# Editing a minibinder against a putative quinol monooxygenase

The starting design is a 77-residue minibinder that lays three helices against its target, a putative quinol monooxygenase from Alphaproteobacteria. All structures and binding outcomes here are computed, and none has been tested by experiment.

Target sequence: MSAIVHVVAVLETKPGTRDAVLAAFADNLPAVLAEKGCLKYVPTVDTETSAAPYGPDTIVVIEEWETQGDLDAHAVAPHMAKFSQRIGDHIIGRRIHVMTQA

Starting binder: NRLERRISYFQEQMEILKNLDEEDRKEYAELLKELKESLEERIKELEEEGDEEDEEYLLFLKYTIEFVRYFIRYFSQ

Predicted structure:
């Protein structure tokens, strides 16, 4: 049994653009959820009461994929290319952490 | 089972979108029509290939496309 692939993607947005990026995530979400092997895909932001907030310009995407191959296919899917073009001018930093259960 | 969980998760995420205002609803309906066409092509490809390893995914897509059709109608009012 292959282990589920966990992803934590930390996106830094230009000040004032986070809502536009979140709207792009919402528009893309049905396509991502329909991908082979997509078990979870959740754009998140800090709670109002976070003791250690990422900040007002950060989006953390929490994901789960059945296999590495499924994650690799996700990265090159046509809807992801369109999504990337839509948000590219808003993103100033990306960190993608691919993780497995300890 | 995992198939039921994926289908339910998809439906739950789509239900959240019912609260969109009129302008966002029209835009979303068009995005869903594009998705529907993509899913139709994918379903056809998987049926023609007939690979056993894709049977669960194919079934997932067949349920998912029905929700997509429903939400296209809902958002297109």

The site centers on a helical stretch of the target that includes Pro30, Leu33 and Ala34. The binder's first helix covers Pro30 and Leu33 and reaches the strand residues Leu39 to Tyr41. Its second helix runs along target Ala26, Asp27, Pro30 and Ala31, and its third meets Ala34 and the loop residues Glu35 and Lys36. Salt bridges join binder Arg2 to target Glu66 and binder Asp54 to target Lys36.

Every edit changes the binder, and each trial is compared with the baseline, the best design so far.

## R6W, L32Y and Y57W

What happens when each helix receives a larger aromatic side chain? Predicted binding is sharply reduced, and the model cannot place the binder with confidence. In the baseline, binder Arg6 hydrogen-bonds to the backbone of target Glu35, Leu32 rests on Pro30, and Tyr57 hydrogen-bonds to the backbone of Ala34 and Lys36. Bulky rings may disrupt these fits, but the trial cannot separate their effects.

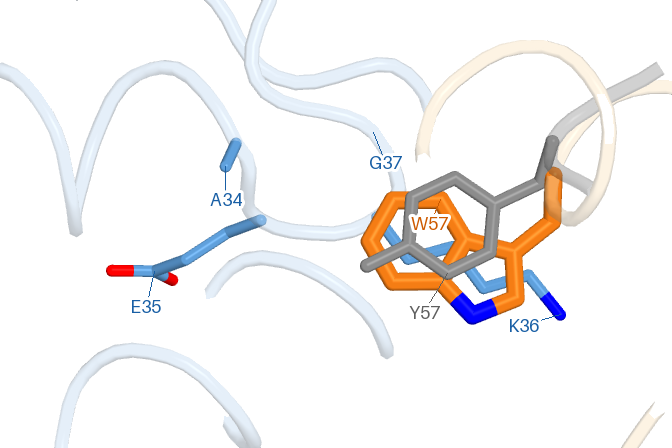
Y57W laid onto the earlier pose near target Ala34 to Gly37, with the old side chain gray, the new one orange and target residues blue. Dashes in these pictures mark polar contacts in a single prediction; the text goes by what most predictions agree on, which may be fewer bonds.

## R2H, Q13G, E34L and L39M

How does the binder respond to these edits in its first two helices? It scores far below the baseline and has no reliable pose. Histidine is a poor substitute for Arg2 in the salt bridge to target Glu66, while glycine removes the side chain lying on target Leu33 and tends to destabilize helices. Binder Glu34 and Leu39 only graze the target, so the first two edits are plausible but unproven causes.

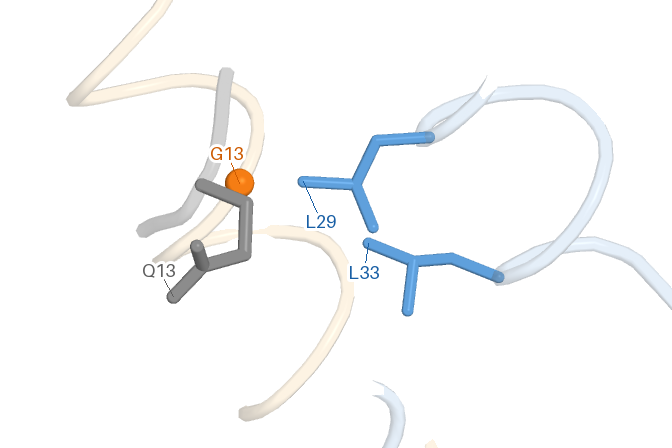
Q13G laid onto the earlier pose, with target Leu29 and Leu33.

## R6Q

Can glutamine stand in for arginine at position 6 of the first helix? The calculation strongly disfavors it, and no dependable pose remains. Besides its hydrogen bond to target Glu35, Arg6 lays its long stem against target Leu39. Glutamine can also donate hydrogen bonds but is shorter and uncharged, which suggests that reach, positive charge or both matter here.

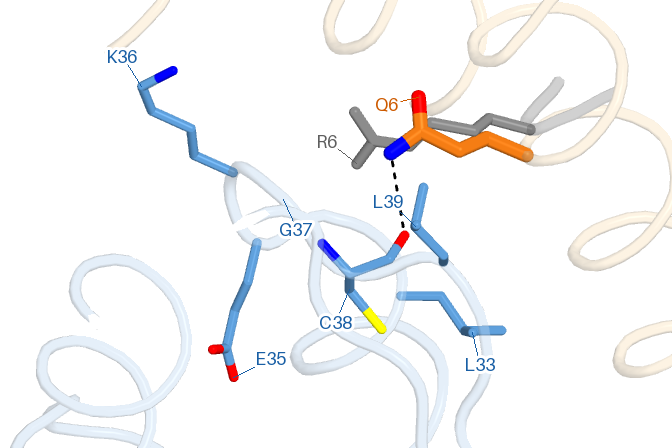
R6Q beside target Leu33 and Glu35 to Leu39.

## L39W

What does tryptophan do at position 39 of the second helix? The variant is predicted to bind much more weakly. Leucine only brushes target Ala34, whereas tryptophan presses against it, and binder Arg2 and Phe60 gain packing on target Glu66 and Leu33. These added contacts do not explain the loss, though the large ring may strain the binder's own helical packing.

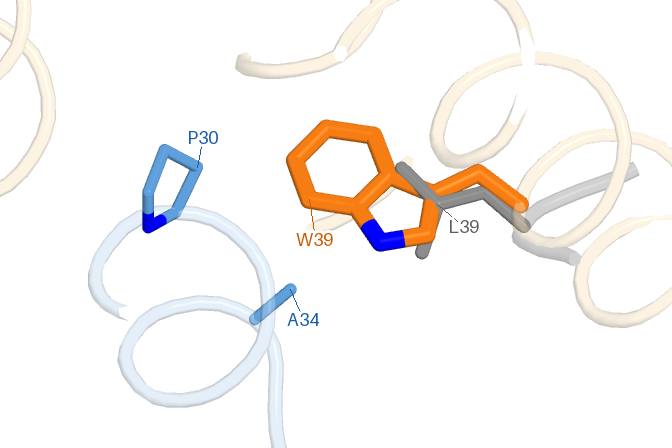
L39W with target Pro30 and Ala34.

## R6V, Y9W, M14W and F60M

How does reshaping the first and third helices turn out? Predicted binding falls steeply, leaving the binder's placement uncertain. Valine removes the arginine that already looks sensitive. The other edits disturb binder Tyr9, which hydrogen-bonds to the backbone of target Tyr41, Met14 on Pro30, and Phe60 on Ala34. Position 6 could account for the result, so little can be concluded about the rest.

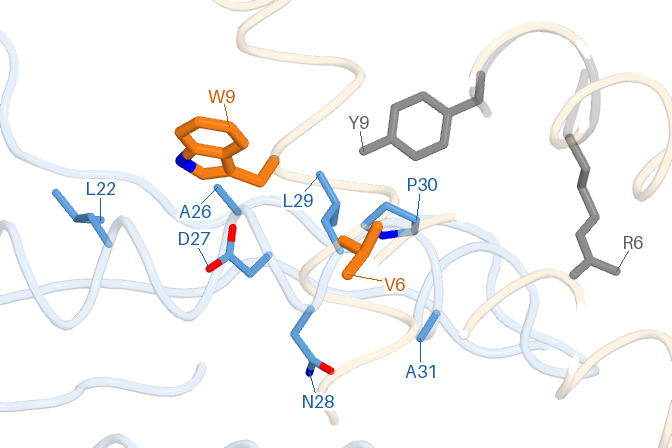
Y9W and R6V laid onto the earlier pose, with target Leu22 and Ala26 to Ala31.

## R2K

Does it matter which positive residue occupies position 2 of the first helix? Predicted binding is essentially unchanged. Lysine keeps the salt bridge to target Glu66 and also lies against that residue. Either long, basic side chain seems to serve, and the baseline retains arginine.

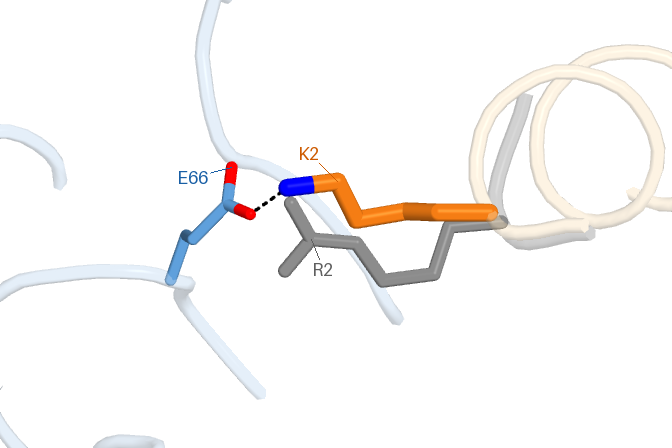
R2K with target Glu66.

## F10L

Is leucine interchangeable with phenylalanine at position 10 of the first helix? This edit is expected to reduce affinity. Phe10 spans target Pro30 and Leu33, but leucine reaches only Leu33, and binder Met14 loses its hold on Pro30 too. Aromatic rings pack well against proline, so the broad phenyl face probably covers this patch better.

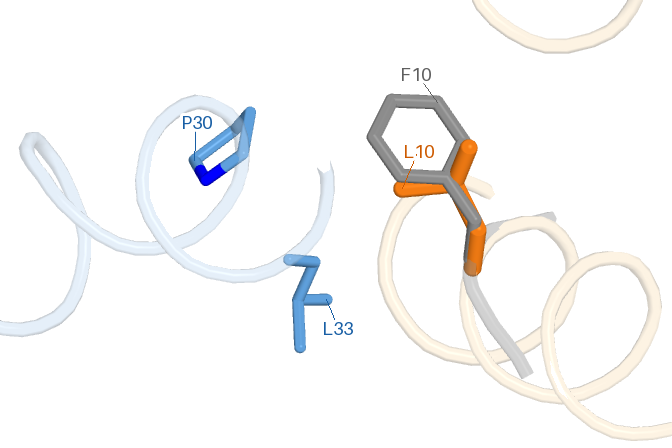
F10L with target Pro30 and Leu33.

## F60W

What follows from enlarging the ring at position 60 of the third helix? The variant scores below the baseline. Both phenylalanine and tryptophan sit on target Ala34, so the contacts offer no clear explanation. The extra bulk gains no new partner and may be harder to accommodate.

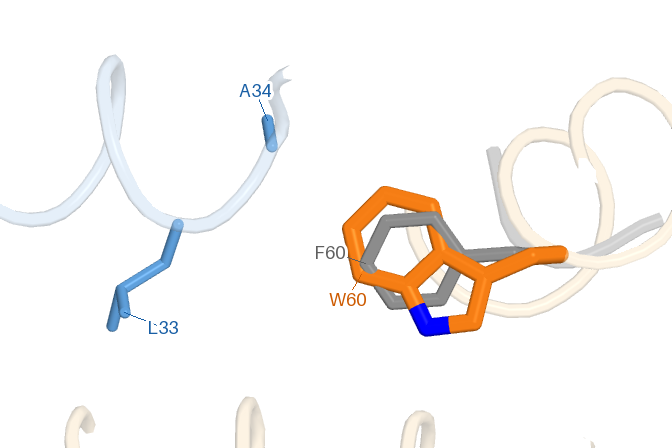
F60W with target Leu33 and Ala34.

## L31V

How does a smaller side chain fare at position 31 of the second helix? It scores about level with the baseline and is not kept. Valine lies against target Asp27 just as leucine does, and binder Tyr28 picks up packing on Ala26. This position appears to tolerate some variation in size.

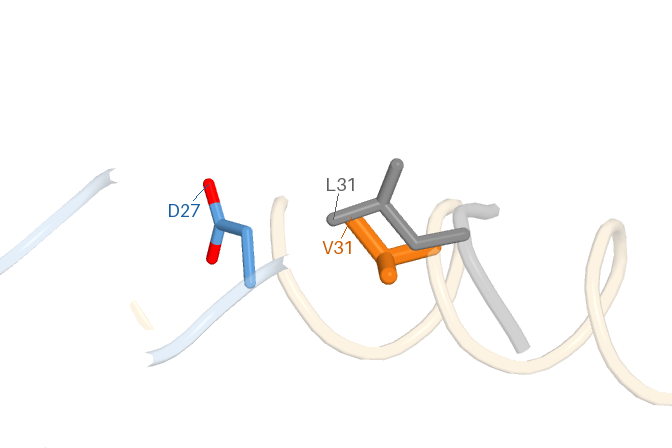
L31V with target Asp27.

## Y28M

What if methionine replaces tyrosine at position 28 of the second helix? Predicted binding is improved, and Y28M enters the baseline. Tyrosine hydrogen-bonds to the backbone of target Ala26 and leans on Asp27 and Pro30, while methionine touches them only lightly. The contacts alone do not account for the gain. Perhaps a slimmer, flexible side chain lets the surrounding surfaces settle together more easily.

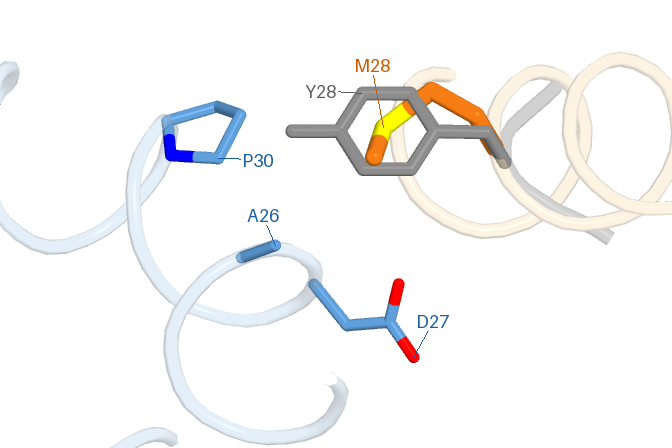
Y28M with target Ala26, Asp27 and Pro30.

## Y9Q, E34V, L39F and Y57K

Where do these edits across all three helices lead? The binder is predicted to bind far more weakly, with no trustworthy pose. The edits remove the Tyr9 ring from target Leu33 and Lys40, end a salt bridge that binder Glu34 now makes with Lys82, and add bulk near Ala34. They also replace Tyr57 with a positive charge that could repel target Lys36. Any of these may contribute.

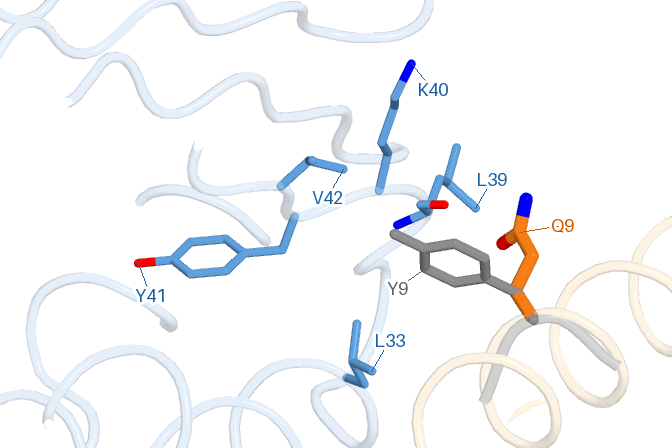
Y9Q laid onto the earlier pose, with target Leu33 and Leu39 to Val42.

## E22L, E48A and T64V

What comes of making a loop position and two helical positions nonpolar? The calculation favors the combination, and all three edits are carried forward. Binder positions 22 and 48 have no lasting target contact before or after, and Val64 skims target Ala34 as threonine does. The new contact is elsewhere, between binder Leu17 and target Ala26. The benefit may be indirect, through altered seating or reduced negative charge, and cannot be assigned to one edit.

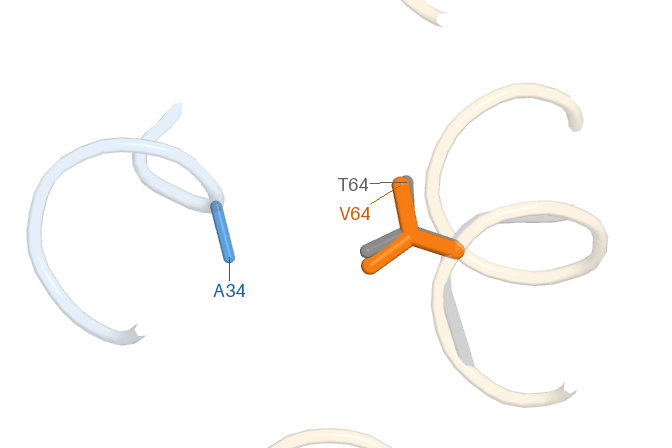
T64V with target Ala34.

## E23V

And if the neighboring glutamate in the loop after the first helix becomes valine? The variant is predicted to bind more tightly and becomes the baseline. Glu23 has no stable partner, whereas valine lightly touches target Ala26. More notably, the binder's Leu22 now settles on the target's Leu22 and Ala23. Removing the charge probably helps the loop approach this nonpolar patch.

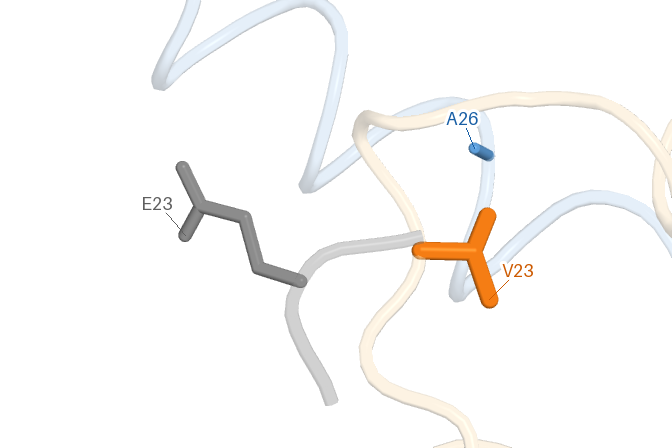
E23V with target Ala26, the old binder laid onto the new pose.

## Y9L, L32Y, D54L and Y57F

How does the design respond to exchanging tyrosines and leucines and removing an aspartate? Predicted binding is greatly reduced. Binder Leu9 loses the tyrosine's packing and its hydrogen bond to target Tyr41, only grazing target Leu39. Binder Leu54 and Phe57 still touch target Lys36, but the salt bridge and backbone hydrogen bonds are gone. Binder Tyr32 stays on Pro30.

Elsewhere, binder Leu61 gains contact with target Ala34 as Phe60 loses it, and the two Leu22 residues separate. The pattern suggests that nonpolar contact does not replace well-placed polar bonds, although no edit is isolated.

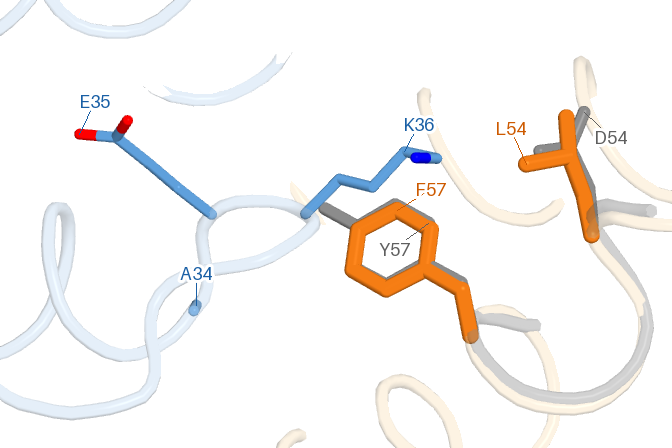
Y57F and D54L with target Ala34, Glu35 and Lys36.

## R6T, Y9V and F10W

What is the effect of remodeling these neighbors on the first helix? The design scores far below the baseline. Its pose shifts, and none of the new side chains keeps a steady target contact. The original trio covers target Pro30, Leu33, Leu39 and Lys40 and hydrogen-bonds to the backbone of Glu35 and Tyr41. Together they probably fix the helix in place.

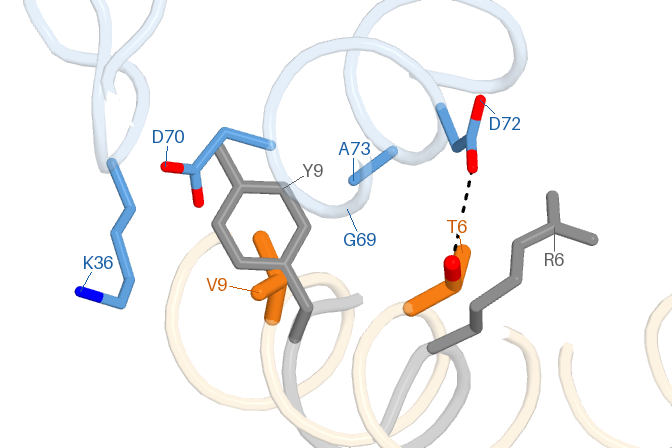
Y9V and R6T with target Lys36, Gly69, Asp70, Asp72 and Ala73, the old binder laid onto the new pose.

## R6K, L20N, L31I and F67M

What about lysine at position 6, along with edits in the loop and the other helices? The set is expected to enhance affinity, and all four edits join the baseline. Lys6 gives up the hydrogen bond to target Glu35, keeps the packing on target Leu39 and forms a salt bridge with Glu66. Binder Asn20 still skims Ala26, Ile31 still meets Asp27, and position 67 stays without a regular partner. Binder Leu39 now rests more fully on target Ala34.

The salt bridge is an appealing explanation, but lysine is not tried alone. Its contrast with glutamine suggests that position 6 needs a long, positive side chain more than one particular hydrogen bond.

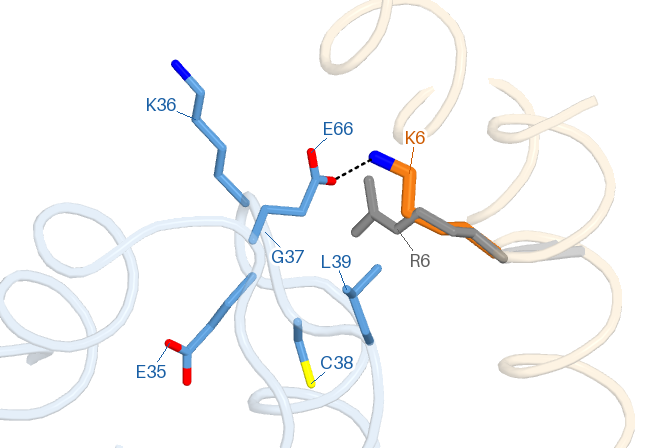
R6K with target Glu35 to Leu39 and Glu66.

## E27D

Does shortening the acidic residue at position 27 of the second helix make a difference? Predicted binding stays about the same, so the edit is not adopted. Binder Glu27 lies near the like-charged target Asp27, and the shorter aspartate withdraws from steady contact. That repulsion appears to cost little.

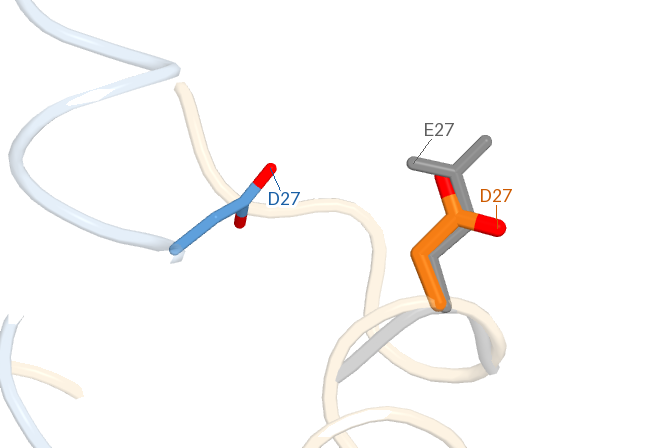
Binder E27D with target Asp27.

## What this target wants from a binder

The best design carries R6K, L20N, E22L, E23V, Y28M, L31I, E48A, T64V and F67M. It scores far above the starting design, and its interface is modelled with confidence.

Final binder: NRLERKISYFQEQMEILKNNDLVDRKEMAEILKELKESLEERIKELEAEGDEEDEEYLLFLKYVIEMVRYFIRYFSQ

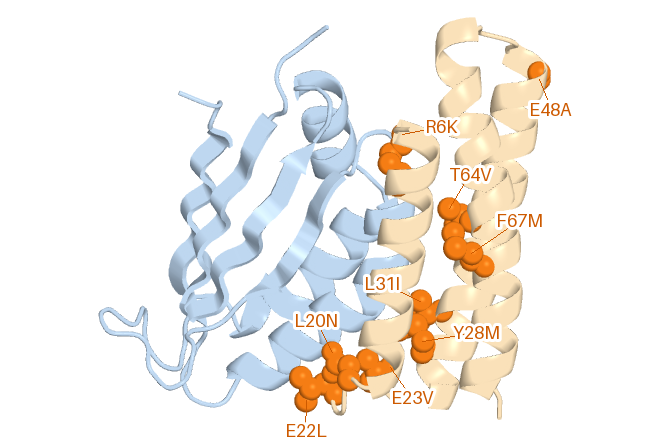
The final complex, with the target pale blue, the binder pale orange and side chains that differ from the start as orange spheres.

The predictions favor a fitted nonpolar cover over target Pro30, Leu33 and Ala34, supplied by binder Phe10, Met14, Leu17, Leu32, Leu35, Leu39 and Phe60. Phenylalanine is preferred to leucine at position 10, and methionine to tyrosine at 28. Nonpolar residues at loop positions 22 and 23 appear to extend this cover toward the target's Asp19, Leu22 and Ala23.

Around that center, the calculations favor long, positive side chains at binder positions 2 and 6, near target Glu66. They also support keeping Tyr9 and Tyr57 for their hydrogen bonds to the target backbone, and Asp54 opposite target Lys36, though these three are only ever changed in groups.

The clearest edits to avoid, according to the predictions, are glutamine at position 6, leucine at 10 and tryptophan at 39 or 60. On this surface, a larger side chain or an extra contact does not reliably improve predicted binding.